User: The target is an NADH:ubiquinone oxidoreductase intermediate-associated protein 30 domain-containing protein from Xanthomonadales, possibly one domain of it: MRFDGAPEEPRWVAVNDGVMGGRSSGGPEVAAGQLRFTGVLSLENNGGFSSVRTVGRDFDFTGAKNVVLRVRGDGRRYQLRLATDARFRGITVSYGGEFATQGGRWTEVRVPLSGLRASAHGFALLGPPFEPSQVREIGLLIGDKREGPFALTVDWIALE

The starting design is a 74-residue minibinder: GKVTIPVSDDEDEFRERFERAFAEAEARGIPVNAAELEFPDGRTVDLNLNQGPESLEEVLEFFLLVIDQVRARQ

How does it sit on the target?

Model: Every structure and binding effect discussed here is a computational prediction, not a measurement. The binder lies across two patches of target loops. At one, its Asn33, Asn48 and Asn50 form hydrogen bonds with the target's Asn45 and Asn46. At the other, its second helix meets the target's Phe88, Arg89, Ile91 and the stretch from His121 to Leu126. Each round mutates the parent, meaning the best design so far.

User: What does V32I do?

Model: Binder Val32, in a loop, only grazes target Met20. The mutation is predicted to be neutral, so the parent stays. Isoleucine makes the same glancing contact, suggesting its extra carbon finds little to grip.

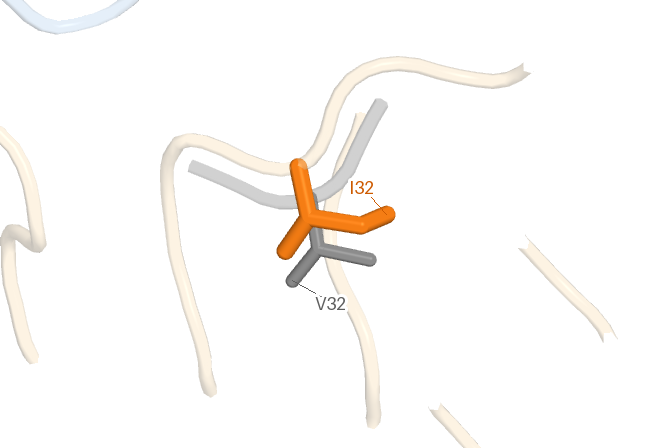
V32I is shown with the old side chain gray and the new one orange; target residues, blue in close-ups, are too distant to appear. The close-ups each come from a single predicted structure, whose polar contacts are dashed; the text goes by what most predictions agree on, which may be fewer bonds.

User: And N50R/Q51A?

Model: In a binder loop, Asn50 rests against target Asp17 and Met20 and hydrogen-bonds to the backbone of Asn45 and Asn46; binder Gln51 meets target Phe49 and His121. The pair is predicted to bind far worse and is dropped. No reliable pose emerges. Arginine may be too long for asparagine's bonds, though alanine could also cost packing.

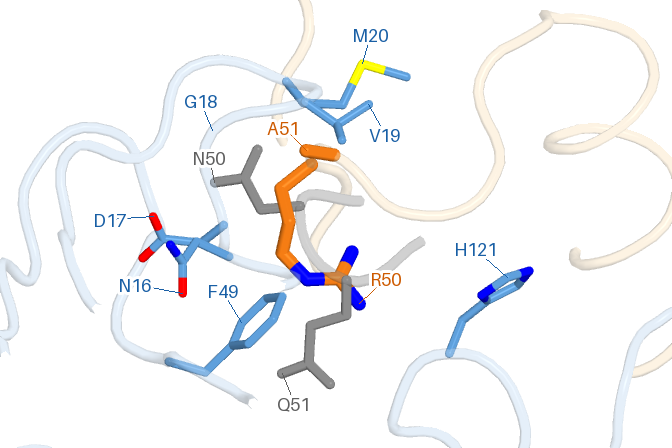
N50R/Q51A is laid onto the parent's pose, near target Asp17, Met20, Phe49 and His121.

User: What about N33W/F62K?

Model: The binder's loop residue Asn33 bonds to target Asn45 and Asn46, while its helical Phe62 lies against target His121 and Phe123. Predicted affinity falls sharply, leaving the placement uncertain and the parent unchanged. Both a polar contact and aromatic packing probably suffer.

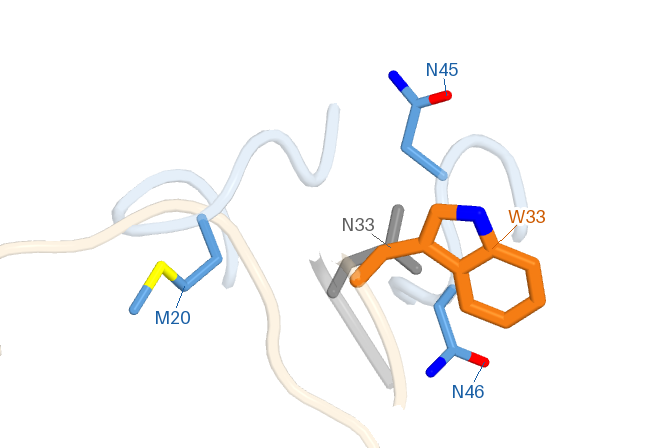
N33W is overlaid on the parent's pose beside target Met20, Asn45 and Asn46.

User: How does V59M/L64I/L65Y/D68S fare?

Model: All four lie on the binder's second helix. Val59 brushes target Met20, Leu64 touches target Arg89, Leu65 nestles among target Phe88, Arg89, Ile91 and Leu125, and Asp68 salt-bridges that arginine. The variant ranks far lower and is discarded, with no dependable pose. Crowding by tyrosine or loss of the charge pair could be responsible.

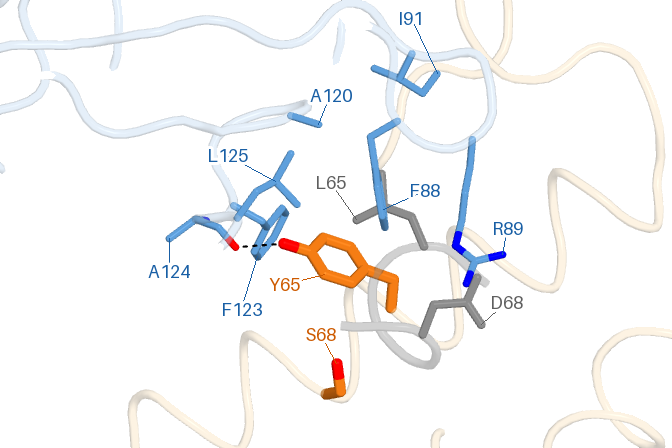
L65Y/D68S appears with target residues including Phe88, Arg89, Ile91 and Leu125.

User: What happens with N48D/R73A?

Model: Asn48, on the binder's third strand, bonds to the backbone and side chain of target Asn46. Binder Arg73 bonds to target Ala124's backbone and touches Leu126. The pair is predicted to be strongly deleterious and is not kept. Its pose is unclear, but both mutations remove side-chain hydrogen-bond donors, which may explain the loss.

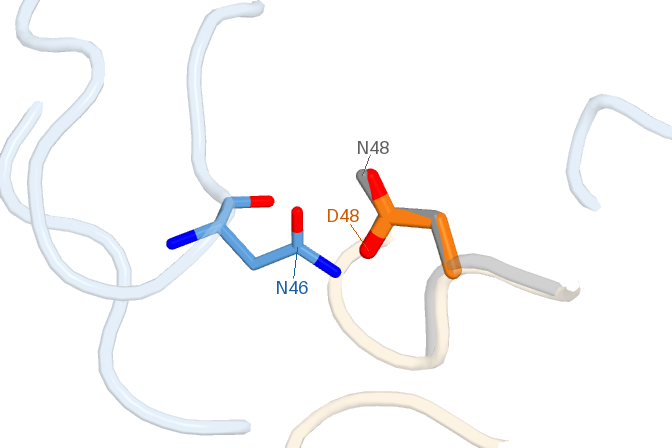
N48D is placed on the parent's pose next to target Asn46.

User: And L64E alone?

Model: Binder Leu64 leans on target Arg89 from the second helix. The mutant is predicted to bind worse, so leucine stays. Glutamate might seem a natural partner for arginine, but no trustworthy pose supports that pairing. Nonpolar contact along the arginine's side chain may matter more here.

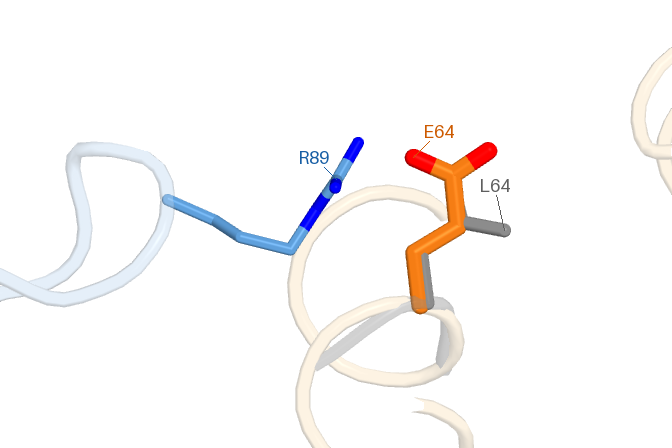
L64E is superimposed on the parent's pose beside target Arg89.

User: What does N33S do?

Model: Binder Asn33 reaches target Asn45's backbone with its side chain, and target Asn46 with its own backbone. Predicted affinity falls steeply, and asparagine is retained. The mutant cannot be placed reliably; serine is probably too short to supply the same bonding and packing. This single mutation shows that the position matters in itself.

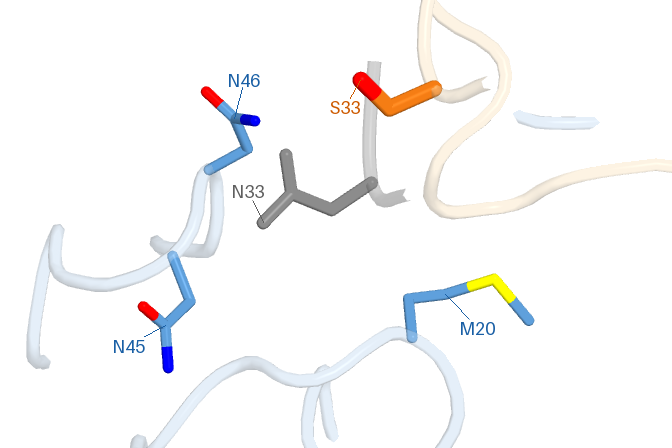
N33S is shown with target Met20, Asn45 and Asn46.

User: How about L47M/N50D?

Model: Binder Leu47, on the third strand, touches target Phe123, and binder Asn50 bonds to the target backbone at Asn45 and Asn46. This variant ranks far lower and is set aside, its pose unresolved. Aspartate lacks asparagine's donor group and may be repelled by target Asp17, although methionine could share the blame.

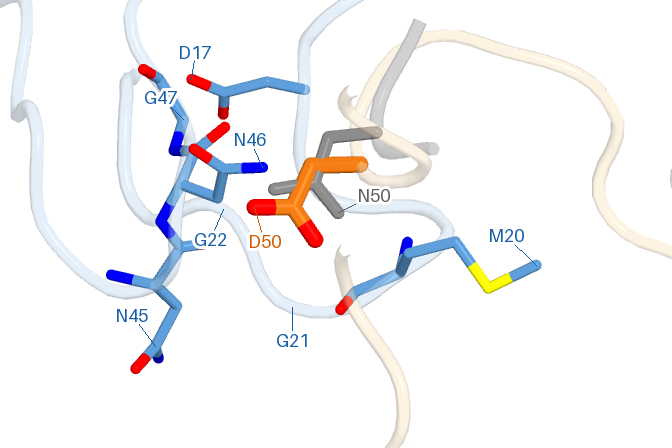
N50D is laid onto the parent's pose among target Asp17, Met20, Asn45 and Asn46.

User: What comes of N48K/E61D/V66A/Q69A?

Model: Binder Asn48 bonds to target Asn46. On the binder's second helix, Glu61 salt-bridges target Arg89, Val66 touches target Phe123, and Gln69 meets target Phe88, Phe123 and Leu125 while bonding to Leu126's backbone. The combination is predicted to bind far worse and is dropped. Without a credible pose, lost packing and disrupted hydrogen bonds are both plausible causes.

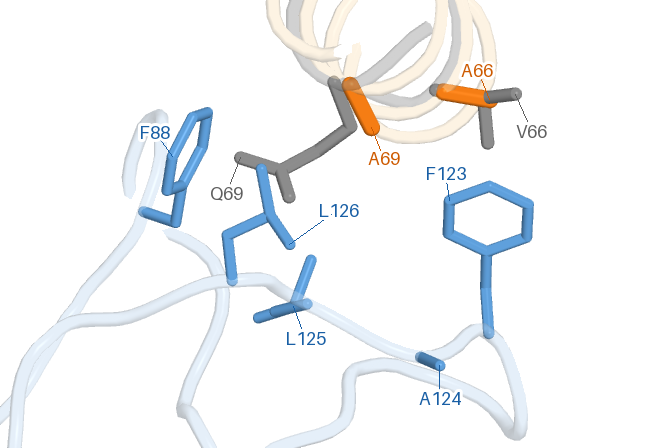
V66A/Q69A is overlaid on the parent's pose near target Phe88, Phe123, Leu125 and Leu126.

User: And P53F/E61Q?

Model: The binder's loop residue Pro53 touches target His121, and its Glu61 pairs with target Arg89. Predicted affinity rises, making this the new parent. Phe53 still meets the histidine, while Gln61 only skims target Arg89 and Ile91. Binder Asn50 trades its bond to target Asn46's backbone for packing on that residue. An aromatic ring may suit the histidine better, but neither mutation is tested alone.

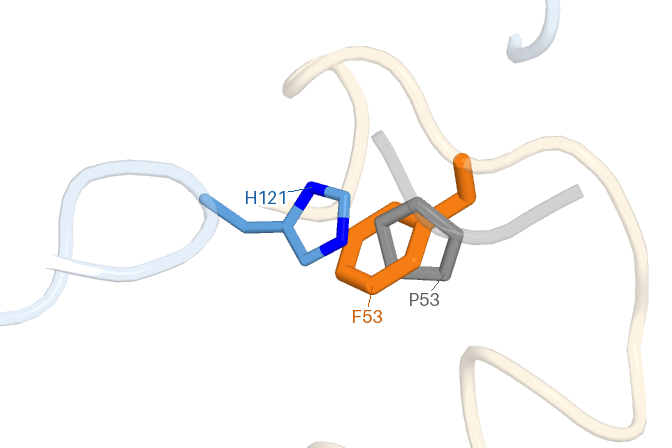
P53F is shown beside target His121.

User: What does E11R/L65M do?

Model: In this parent, Glu11 on the first helix salt-bridges target Arg89, and binder Leu65 contacts target Phe88 and Leu125. The pair is predicted to be highly deleterious and is not carried forward. No clear pose results. Facing arginines may repel each other, and methionine may fit less snugly than leucine.

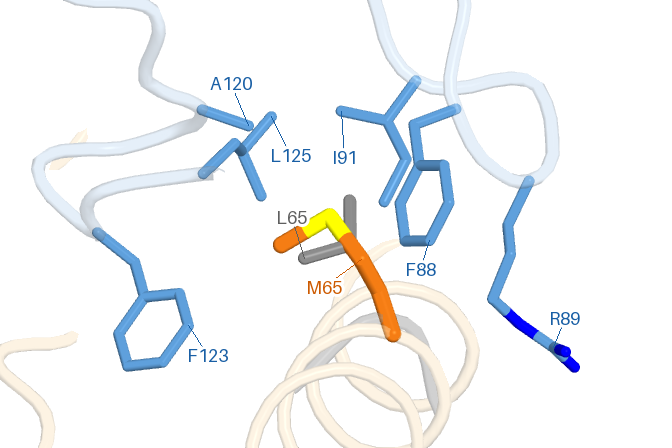
L65M appears among target Phe88, Arg89, Ile91 and Leu125.

User: What about L60P?

Model: Leu60, in the binder's second helix, has no lasting target contact. The mutant ranks higher and becomes the parent. Pro60 makes none either, but binder Gln51 now touches target Gly122, binder Leu56 reaches target Val19, and binder Glu54 salt-bridges target Arg53. Binder Glu58 loses a bond to target His121. Proline often distorts helices, so the benefit may come from repositioning its neighbours.

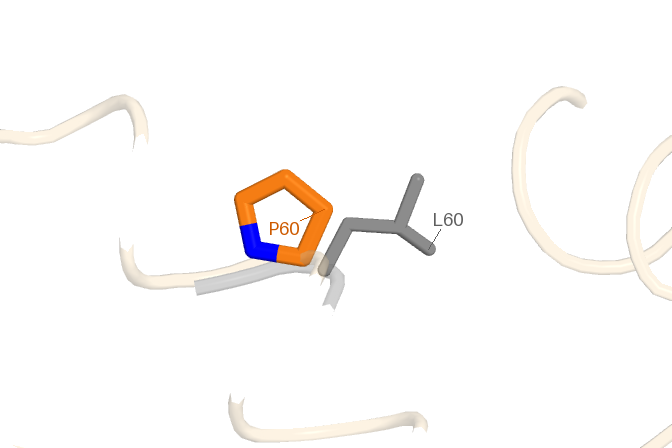
L60P is shown with no target residue near enough to draw.

User: How does F18A/P31L/R43Q/Q51R fare?

Model: The binder's Phe18 in the first helix, Pro31 in a loop and Arg43 in the third strand lack persistent target contacts. Its Gln51 touches target His121 and Gly122, with a backbone bond to the histidine. The variant is predicted to bind far better, and all four mutations are kept.

Leu31 now lies against target Met20 and Asn45, Arg51 keeps the histidine contacts, and Ala18 and Gln43 remain unengaged. Binder Asn50 gains packing and a hydrogen bond with target Asp17, and binder Phe53 reaches target Met20, while some contacts disappear, including binder Glu54's salt bridge. Better coverage of Met20 is a plausible reason, though no single mutation can be credited.

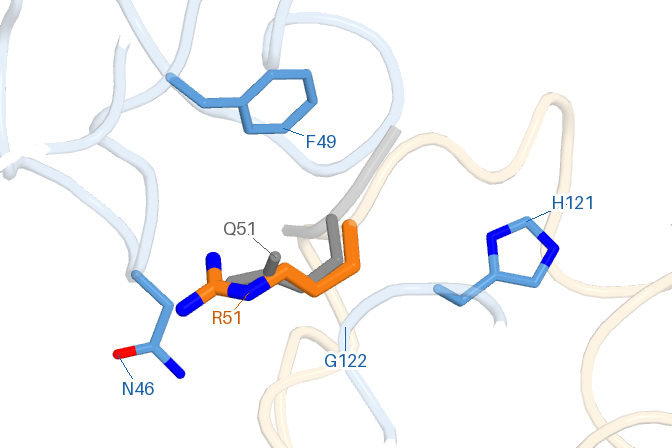
Q51R is shown with target Asn46, Phe49, His121 and Gly122.

User: And N50W/L56I?

Model: Binder Asn50 now bonds to the backbone of target Asp17 and Asn45, fitting against Met20, Asn46 and Gly47. Binder Leu56, in the second helix, touches target Met20. Predicted affinity falls a long way, so the parent stands. Ile56 keeps its contact, but Trp50 merely brushes the methionine, and binder Leu31 and Phe53 lose hold of it. Tryptophan probably cannot fit asparagine's polar niche.

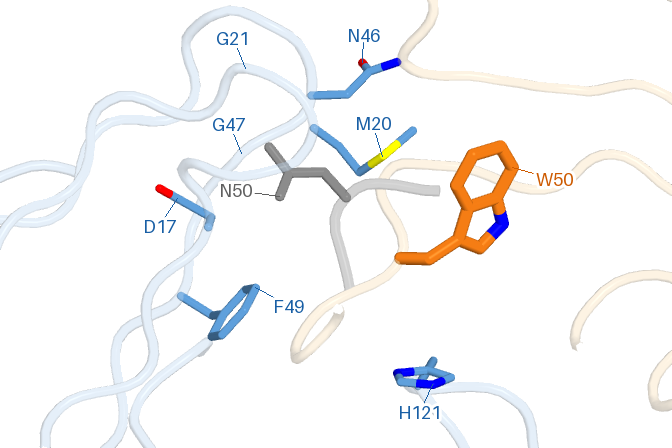
N50W appears with target residues including Asp17, Met20, Asn46 and Gly47.

User: What happens with E11D/N33Y/A34T/N50Y?

Model: Binder Glu11 pairs with target Arg89, and binder Ala34, on the second strand, grazes target Asn46. The binder's Asn33 and Asn50 both bond to target Asn45's backbone. The variant ranks far lower and is discarded. Its pose is uncertain, but two bulky tyrosines could break the hydrogen-bond network, with the other mutations possibly contributing.

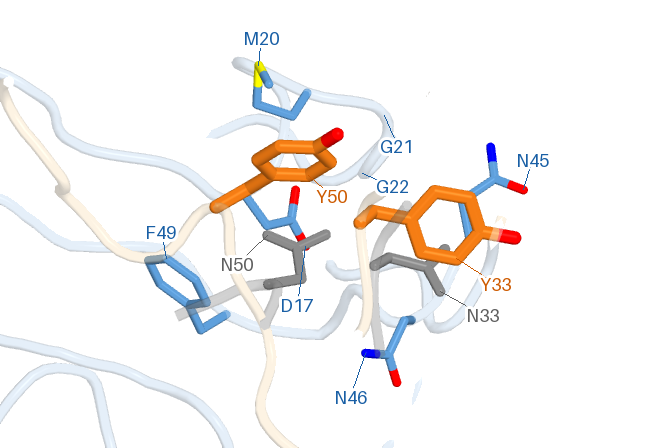
N33Y/N50Y is shown near target Asp17, Met20, Asn45 and Asn46.

User: What about R51M/P60L?

Model: Binder Arg51 touches target His121 and bonds to it through its own backbone; binder Pro60 has no sustained target contact. The pair is predicted to bind far worse and is dropped. Met51 keeps the histidine contacts and adds target Phe49, while Leu60 remains unengaged. Despite new bonds elsewhere, binder Asn33 and Asn50 lose bonds to target Asn46 and Asp17 respectively, and binder Phe53 leaves target Met20. Local contacts don't explain the drop. Undoing L60P may shift the interface, but an effect of methionine cannot be excluded.

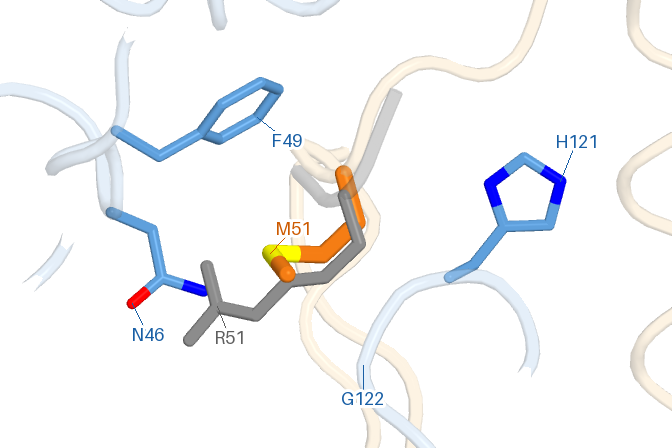
R51M is shown with target Asn46, Phe49, His121 and Gly122.

User: Which design is best overall?

Model: The design carrying F18A/P31L/R43Q/Q51R/P53F/L60P/E61Q ranks far higher than the start and has a confidently predicted interface: GKVTIPVSDDEDEFRERAERAFAEAEARGILVNAAELEFPDGQTVDLNLNRGFESLEEVPQFFLLVIDQVRARQ

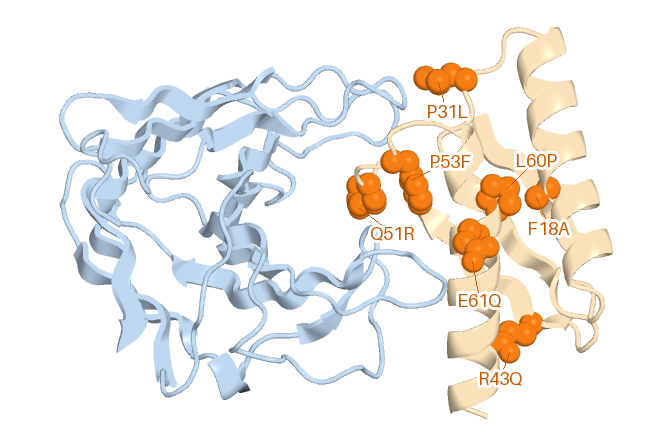
The whole final complex shows the target pale blue, the binder pale orange and the side chains changed from the start as orange spheres.

User: What does this target want from a binder?

Model: The predictions favor compact amides at binder positions 33, 48 and 50, bonding to the target's loop backbone at Asp17, Asn45 and Asn46. Only Asn33 is tested alone, but every variant replacing any of them ranks far lower. Nearby, the binder's nonpolar Leu31, Phe53 and Leu56 cover target Met20, and its Arg51 holds target His121.

At the other patch, they favor hydrophobic side chains at binder positions 47, 62, 65 and 66, against target Phe88, Ile91, Phe123 and Leu125, with binder Gln69 and Arg73 bonding to the adjacent backbone. Target Arg89 takes salt bridges from binder Glu11 and Asp68 and packing from Leu64, while position 61 needs no charge. Proline is favored at binder position 60, apparently indirectly.

They argue against shrinking Asn33 or making position 64 acidic. With less certainty, since those mutations come in groups, they also disfavor bulky or charged replacements for the binder's three interface asparagines, and changes to its helical Phe62, Leu65, Val66 and Gln69.